The target is a DUF7770 domain-containing protein from Gloeophyllaceae.

Target sequence: MESYPEPVLDDRTSDIRDKPLSSVTIWCTSGNLHHWISSYKLVDQIVVAPKQTIAGISMNMHQPLEHEFHTGEETNLFGSLHIHLRTAEKGLVSRRSGVLEEIKFLCTITVRDIVDLVLAERRQYYMFSPLGSGCLYWQLQLLRAYVSKGWIKGTDVDKAIGSIEKYAKENEAKVPFPPVEGQFYDPPM

Starting binder sequence: MTEEEKKKKILEILKEVAKEMGVPEEQYDLLEEFVDFDGDHIFVKQIKDKSDRKIASKIVKEAEKR

The two are predicted to dock like this:
Amino acid sequence: MESYPEPVLDDRTSDIRDKPLSSVTIWCTSGNLHHWISSYKLVDQIVVAPKQTIAGISMNMHQPLEHEFHTGEETNLFGSLHIHLRTAEKGLVSRRSGVLEEIKFLCTITVRDIVDLVLAERRQYYMFSPLGSGCLYWQLQLLRAYVSKGWIKGTDVDKAIGSIEKYAKENEAKVPFPPVEGQFYDPPM
Amino acid sequence: MTEEEKKKKILEILKEVAKEMGVPEEQYDLLEEFVDFDGDHIFVKQIKDKSDRKIASKIVKEAEKR
């Protein structure tokens, strides 16, 4: 029986589902090919234990481990969406990030709103490009969905894209631009 | 420990696991290139080559048992 990668969420994500978020930050790891991640900042941090303070969540579309799905086709390029809690102690965004573009939400947006949008629009079902990469395109398409909902300004997304383009021109081999496009797919029900 | 020190330590562990699994040393560069660290979690970036994907994924999977 075929299965497809479903989102992997930290156990305690349900504990913060109704908590408001103030912003989304798009950022990248460094390396030979930069990898793009988004982080979502809680309006109010949540202390859950000594030295364990939830600052927000991150969304990372990356390569699944082989056991996360079975489609009967070993050459597929399926991504795996991971949604993680980020603590203040370890950082909402990596200190090593190469580009940071923070975009404020225009209205009250909760963790549930973000997760429900992704699932309702089936954005977890994404294949990387056979030419390589596709994580930046996934993030930018999600930001465009937020613009369509009126949750963020389109001009803020345009500014973020401009900053990424400038960075890419300075780092051509490591940041392909325009973003390499993967493909959204629609698994059978 | 800094994020750079954590990443370096993680890579050392992955290379030791790869050695125990019999992975040729010339393939250890895959770990540095395609295994990444977001400041908290390790993950595998998209790797174009199918056999390289399998090797990297197996090494990470085995290392997680430790």

Every structure and shift in binding described here is a computed prediction, not a measurement.

What happens when binder Gln46 changes to Asp and Ser51 to Glu? Gln46 sits in a loop against target Phe128, while Ser51, in helix 3, has no lasting contact with the target. Predicted binding is weaker than for the starting design, which remains the parent. The mutant has no reliable bound structure, so contacts cannot show whether either added negative charge is responsible.

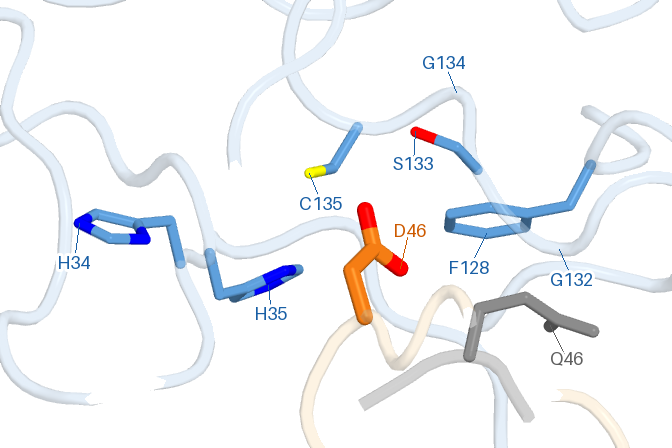
Binder Gln46 to Asp near target Phe128 and Ser133, with the old side chain gray, the new one orange and target residues blue. Throughout, dashed lines are the polar contacts of just the one model drawn; the text goes by what most predictions agree on, which may be fewer bonds.

How does the binder fare with Glu4 to Ser, Phe37 to Leu and Phe43 to Tyr? Glu4 in helix 1 forms a salt bridge with target Arg96, Phe37 in strand 1 grazes target Thr29, and Phe43 in strand 2 rests on target His35, Ile37 and His62. Predicted affinity decreases sharply, and the parent stays. Serine gives up the charge pair and tyrosine brings a hydroxyl to a partly nonpolar patch, either of which could be costly.

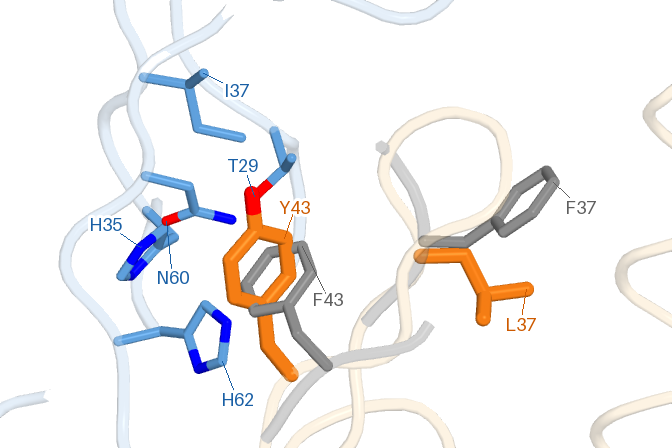
Binder Phe43 to Tyr and Phe37 to Leu, with target Thr29, His35, Ile37 and His62.

What of binder Asp36 to His, His41 to Asn, Arg53 to His and Ser57 to Tyr? Asp36 in strand 1 hydrogen-bonds to target Thr29, and loop residue His41 lies against target His84. In helix 3, Arg53 meets target Gln63 and Ser57 meets target Leu65. The set is predicted to diminish binding greatly and is dropped. Altering size or charge at such scattered contacts may spoil the fit in several places.

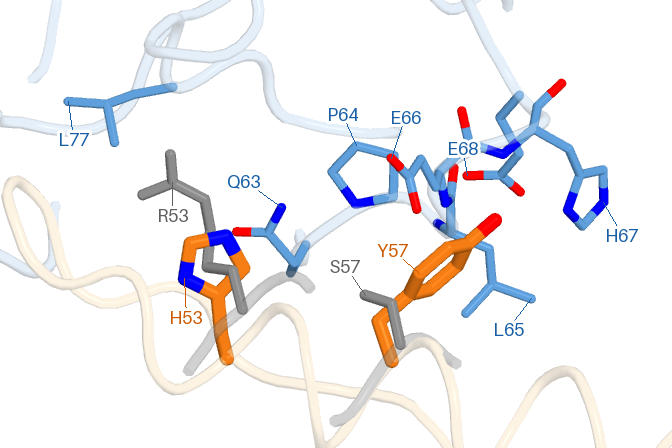
Binder Ser57 to Tyr and Arg53 to His beside target Gln63 and Leu65.

Does pairing binder Glu12 to Lys with Gln46 to Asp help? Glu12, in helix 1, has no regular target partner, and Gln46 touches target Phe128. Predicted binding is much weaker, so the parent is kept. Both mutants carrying Asp46 have lost, but each has a second change, and neither offers dependable contacts to explain why.

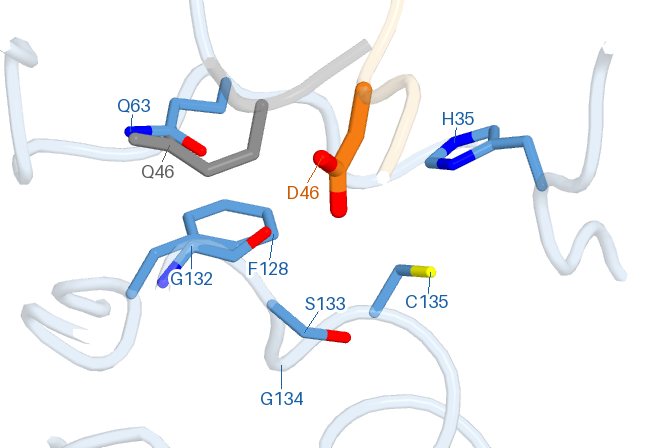
Binder Gln46 to Asp among target Gln63, Phe128 and Ser133.

What if the binder's rings are redistributed by His41 to Tyr, Phe43 to Gln and Gln46 to Tyr? His41 touches target His84, Phe43 covers the target patch around Ile37, and Gln46 meets target Phe128. Predicted affinity decreases steeply, and nothing is retained. A flexible, polar glutamine is probably a poor substitute for a flat phenyl ring, though the new tyrosines may contribute.

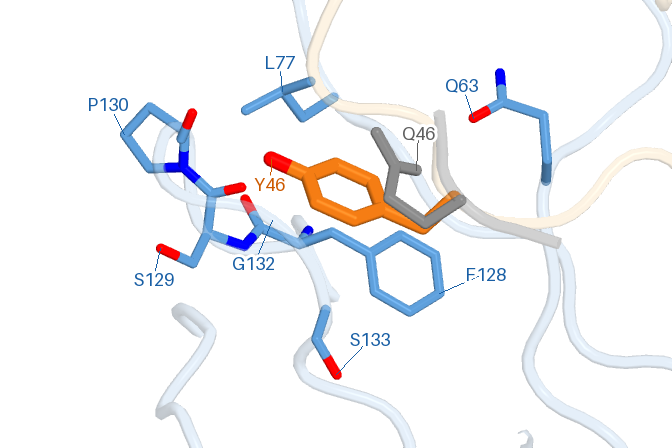
Binder Gln46 to Tyr near target Phe128, Pro130 and Ser133.

How do binder Glu3 to Met, Asp36 to Thr, Lys48 to Met and Lys50 to Tyr work together? Glu3 in helix 1 hydrogen-bonds to target Ser94 and the backbone of target Arg95, and Asp36 bonds to target Thr29. Loop residue Lys48 touches target Leu131, and Lys50 in helix 3 lies along target Glu74 and Thr75. Predicted binding is far weaker, and the parent stands. Every change removes a charge, and methionine cannot reproduce glutamate's hydrogen bonds, so lost polar pairing is a plausible cause.

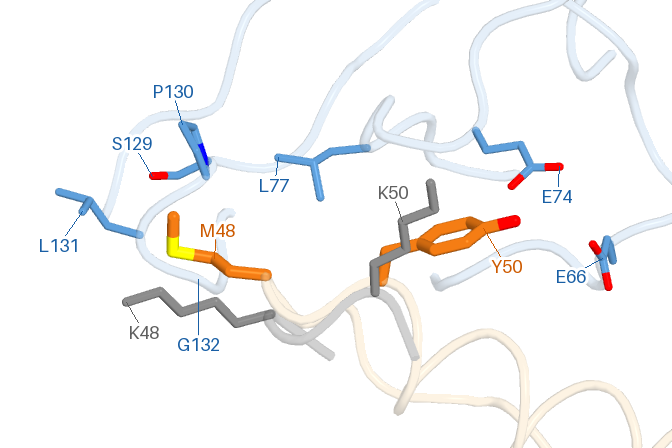
Binder Lys50 to Tyr and Lys48 to Met, with target Glu74 and Leu131.

What follows from binder Glu33 to Gln, His41 to Ser and Lys45 to Tyr? Glu33 in helix 2 contacts target Asn32, and His41 contacts target His84. Loop residue Lys45 leans on target His35 and hydrogen-bonds to the backbone of target Leu33. The mutant is set aside after a large decrease in predicted affinity. Serine may be too short to replace histidine, and a rigid tyrosine may miss the backbone that lysine reaches.

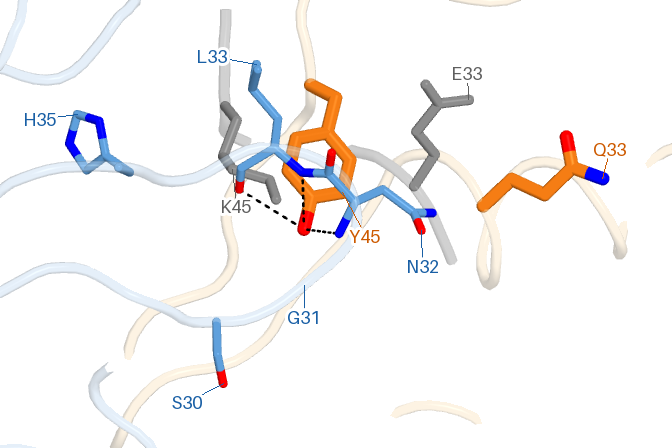
Binder Lys45 to Tyr and Glu33 to Gln beside target Asn32, Leu33 and His35.

Where do binder Phe43 to Leu, Val44 to Ala, Gln46 to Asn and Ser51 to Glu lead? Phe43 sits on target His35, Ile37 and His62, and its strand neighbor Val44 pairs backbone to backbone with target Gln63. Gln46 touches target Phe128, while Ser51 has no steady partner. These changes are predicted to diminish binding substantially and are discarded. Shorter side chains probably cover less surface, and alanine, although able to make the same backbone bond, favors a strand less than valine does.

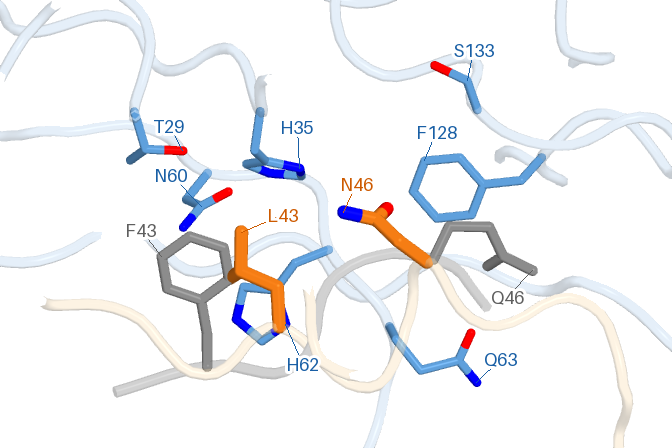
Binder Gln46 to Asn and Phe43 to Leu, with target His35, His62 and Phe128.

What does binder Gln46 to Asp do alongside Ala56 to Val? Gln46 rests on target Phe128, whereas Ala56 in helix 3 makes no persistent target contact. Predicted binding is much weaker, leaving the parent in place. The mutant's position on the target is uncertain, and the loss goes unexplained.

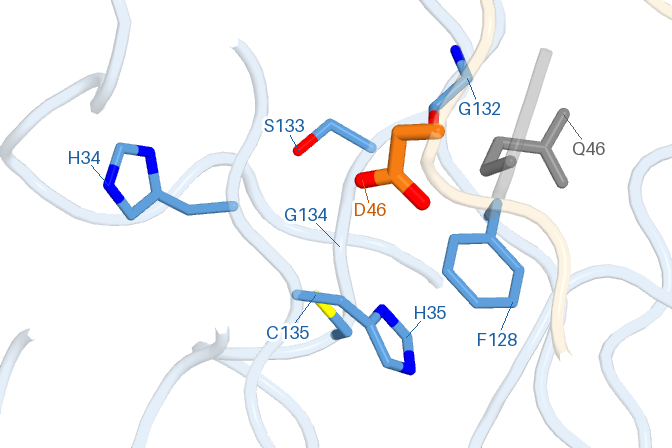
Binder Gln46 to Asp near target His35, Phe128 and Ser133.

Is there anything to gain from binder His41 to Phe and Arg53 to Gln? The old residues touch target His84 and Gln63, respectively. Predicted affinity decreases markedly, and neither change is kept. Phenylalanine preserves a ring but lacks histidine's polar nitrogens, while glutamine lacks arginine's reach and charge. Either difference could matter.

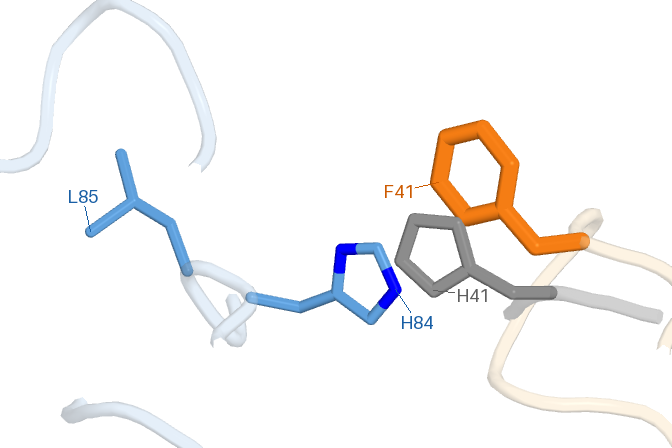
Binder His41 to Phe beside target His84 and Leu85.

What comes of shortening binder Glu3 to Asp and Glu33 to Ala? Glu3 lies along the target loop from Ser94 to Arg96, and Glu33 meets target Asn32. Predicted binding is weaker, so the parent continues. Aspartate keeps the charge but is one carbon shorter, which suggests that reach matters, unless the trimmed side chain at position 33 accounts for the loss.

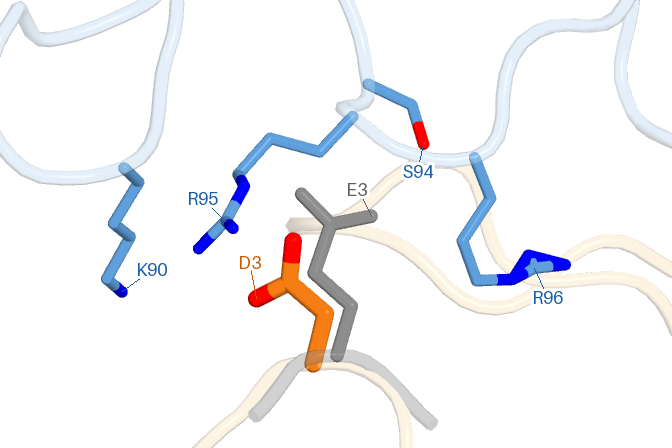
Binder Glu3 to Asp with target Ser94, Arg95 and Arg96.

How does the binder respond to Glu4 to Asn, Glu33 to Arg, Phe37 to Pro and Glu64 to Met? Glu4 pairs with target Arg96 and Glu33 touches target Asn32. Phe37 only brushes target Thr29, as Glu64 in helix 3 does target Leu65. The combination is predicted to diminish binding severely and is not adopted. Asparagine cannot form the salt bridge, and proline, lacking a backbone amide hydrogen, may distort strand 1.

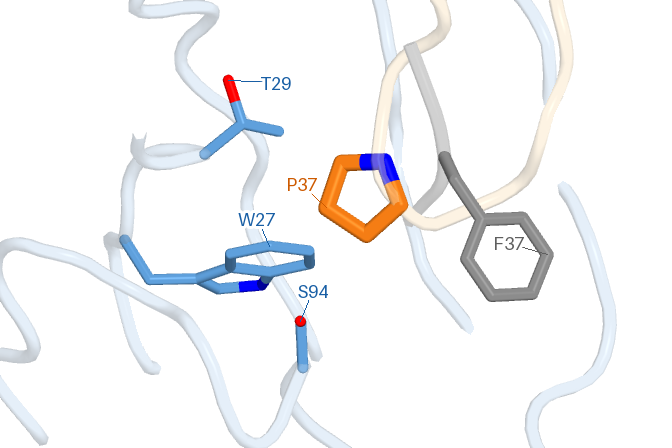
Binder Phe37 to Pro near target Trp27, Thr29 and Ser94.

What about binder Lys7 to Phe, Asp29 to Ser and Gln46 to Asp? Lys7 in helix 1 holds its positive charge near that of target Arg96, Asp29 in helix 2 has no steady target partner, and Gln46 touches target Phe128. Predicted binding is far stronger, and this mutant becomes the parent.

Binder Phe7 now lies against target Arg96, which also gains a hydrogen bond to the backbone of binder Phe37. Binder Asp46 keeps the contact with target Phe128 and adds target Ser133, hydrogen-bonding to its backbone, while binder Ser29 stays out of the interface. Replacing charge repulsion with a ring that suits arginine's flat end is a likely source of the gain. Asp46 has appeared in three losing mutants, so its value may depend on its companions, and no change here is tested alone.

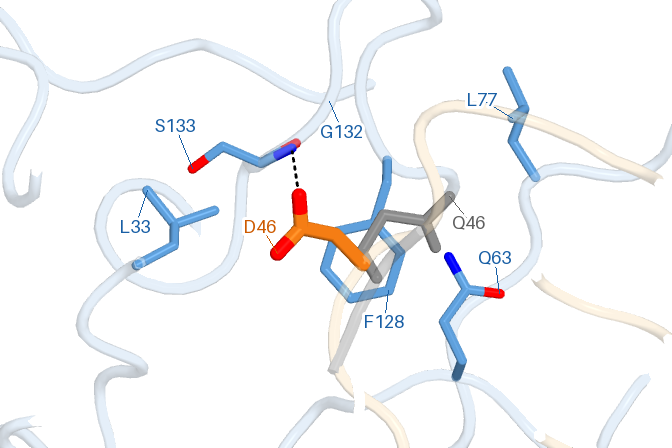
Binder Gln46 to Asp with target Phe128, Gly132 and Ser133.

What results from binder Asp36 to His and Asp38 to Trp? In this parent, Asp36 bonds to target Thr29 and forms a salt bridge with target Arg96. Loop residue Asp38 holds target Arg86 through a salt bridge and a backbone hydrogen bond. Predicted affinity decreases greatly, and both aspartates stay. Removing the negative partners of two target arginines is the probable cost, perhaps compounded by tryptophan's bulk.

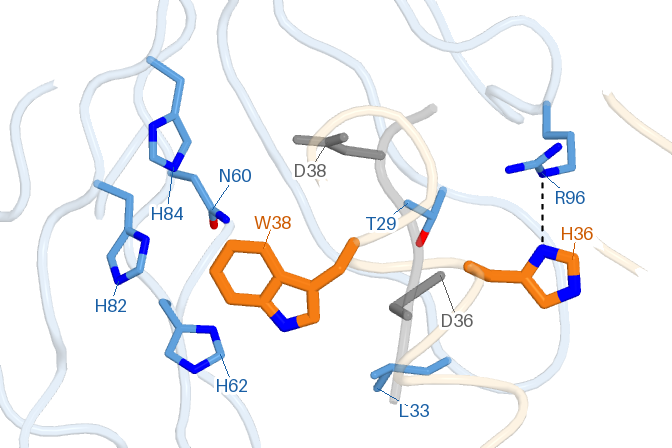
Binder Asp36 to His and Asp38 to Trp, with target Thr29, His84 and Arg96.

Do binder Gln27 to Lys and Lys48 to Pro make a difference? Gln27 in helix 2 has no lasting target contact, and Lys48 now sits against target Gly132. The pair is predicted to boost binding and is carried forward. Pro48 keeps that contact, and Lys27 makes none. Binder Ile47 and Arg53 gain hydrogen bonds to target Gln63, while Asp46 loses its close packing with target Ser133 but keeps the hydrogen bond. Proline may stiffen the loop in a useful shape, although its effect cannot be separated from that of Lys27.

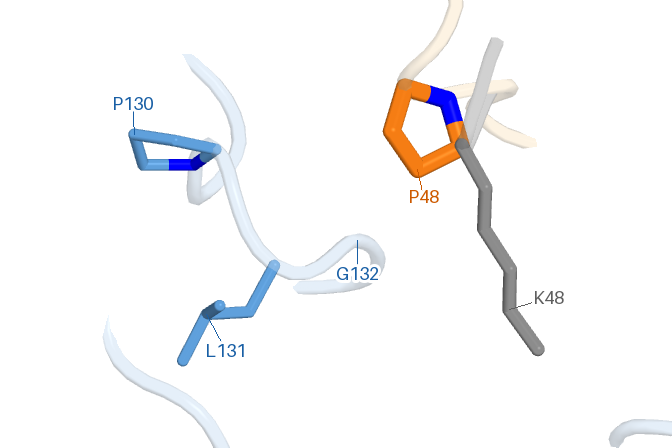
Binder Lys48 to Pro beside target Pro130, Leu131 and Gly132.

How does a mutant with binder Glu33 to Leu and Asp46 to Ser compare? Glu33 only skims target Asn32, while Asp46 touches target Phe128 and bonds to the backbone of target Ser133. Predicted binding is much weaker, and the parent is retained. Serine may be too short to preserve that bond, or leucine may be ill suited to a polar neighbor.

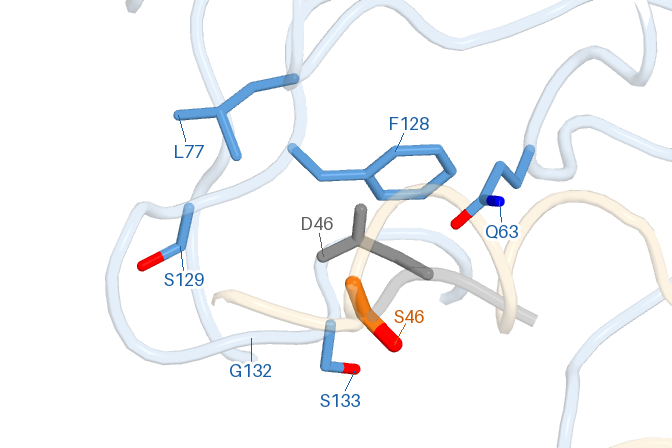
Binder Asp46 to Ser near target Phe128 and Ser133.

What is the effect of binder Glu12 to Lys, Ile13 to Lys, Ala56 to Val and Glu64 to Lys? Glu12 and Ile13 in helix 1 and Ala56 in helix 3 lack steady target contacts, and Glu64 just reaches target Leu65. Predicted affinity increases, and all four changes are kept. Lys64 settles against target Leu65, probably through its hydrocarbon stem, while the other three remain outside the interface.

Elsewhere, binder Asp46 regains its packing with target Ser133 and Ile47 rests on target Gln63. Binder Arg53 gives up a backbone hydrogen bond with target Gln63, along with contacts to target Leu77 and Phe78. These mixed shifts do not single out a cause. Lys12 and Val56 each appeared in an earlier losing mutant, which shows how little a combined result can say about one change.

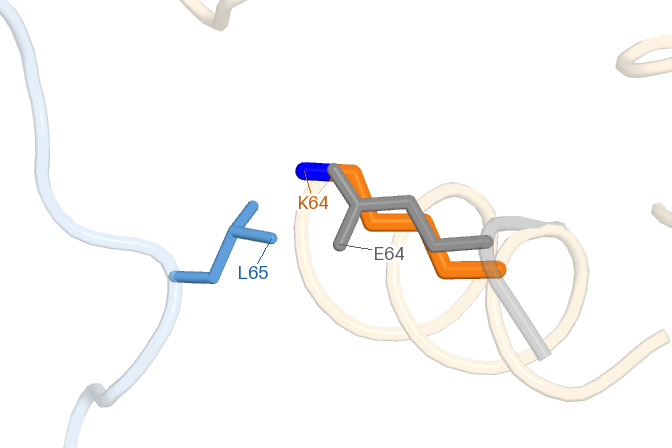
Binder Glu64 to Lys beside target Leu65.

This mutant is the best design overall, with far stronger predicted binding than the start. It carries Lys7 to Phe, Glu12 to Lys, Ile13 to Lys, Gln27 to Lys, Asp29 to Ser, Gln46 to Asp, Lys48 to Pro, Ala56 to Val and Glu64 to Lys.

Final binder sequence: MTEEEKFKKILKKLKEVAKEMGVPEEKYSLLEEFVDFDGDHIFVKDIPDKSDRKIVSKIVKEAKKR

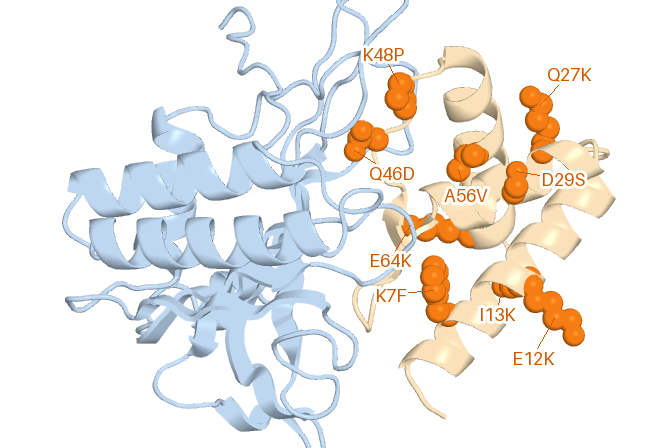
The final complex, with the target pale blue, the binder pale orange and side chains that differ from the start as orange spheres.

The predictions favor a binder that meets the target's basic residues with acids: Glu3 for target Arg95, Glu4 for target Arg96, Asp38 for target Arg86 and Asp40 for target Lys90. Nearby, they favor binder Asp36 bonding to target Thr29, and an aromatic ring over a positive charge at binder position 7.

In the middle of the interface, the favored binder sets His41 against target His84, Phe43 on target His35, Ile37 and His62, and Lys45 at the backbone of target Leu33. The backbones of binder Val44 and Ile47 engage target Gln63, supported by binder Arg53 and Ser57. Binder Asp46 and Pro48 fit the target loop from Phe128 to Ser133, and binder Val60, Lys61 and Lys64 offer hydrocarbon surface to target Leu65.

The predictions disfavor removing or shortening the interface acids, replacing binder His41 or Phe43, and putting proline in strand 1. Because every mutant combines changes, these preferences are better supported as a pattern than at any single position.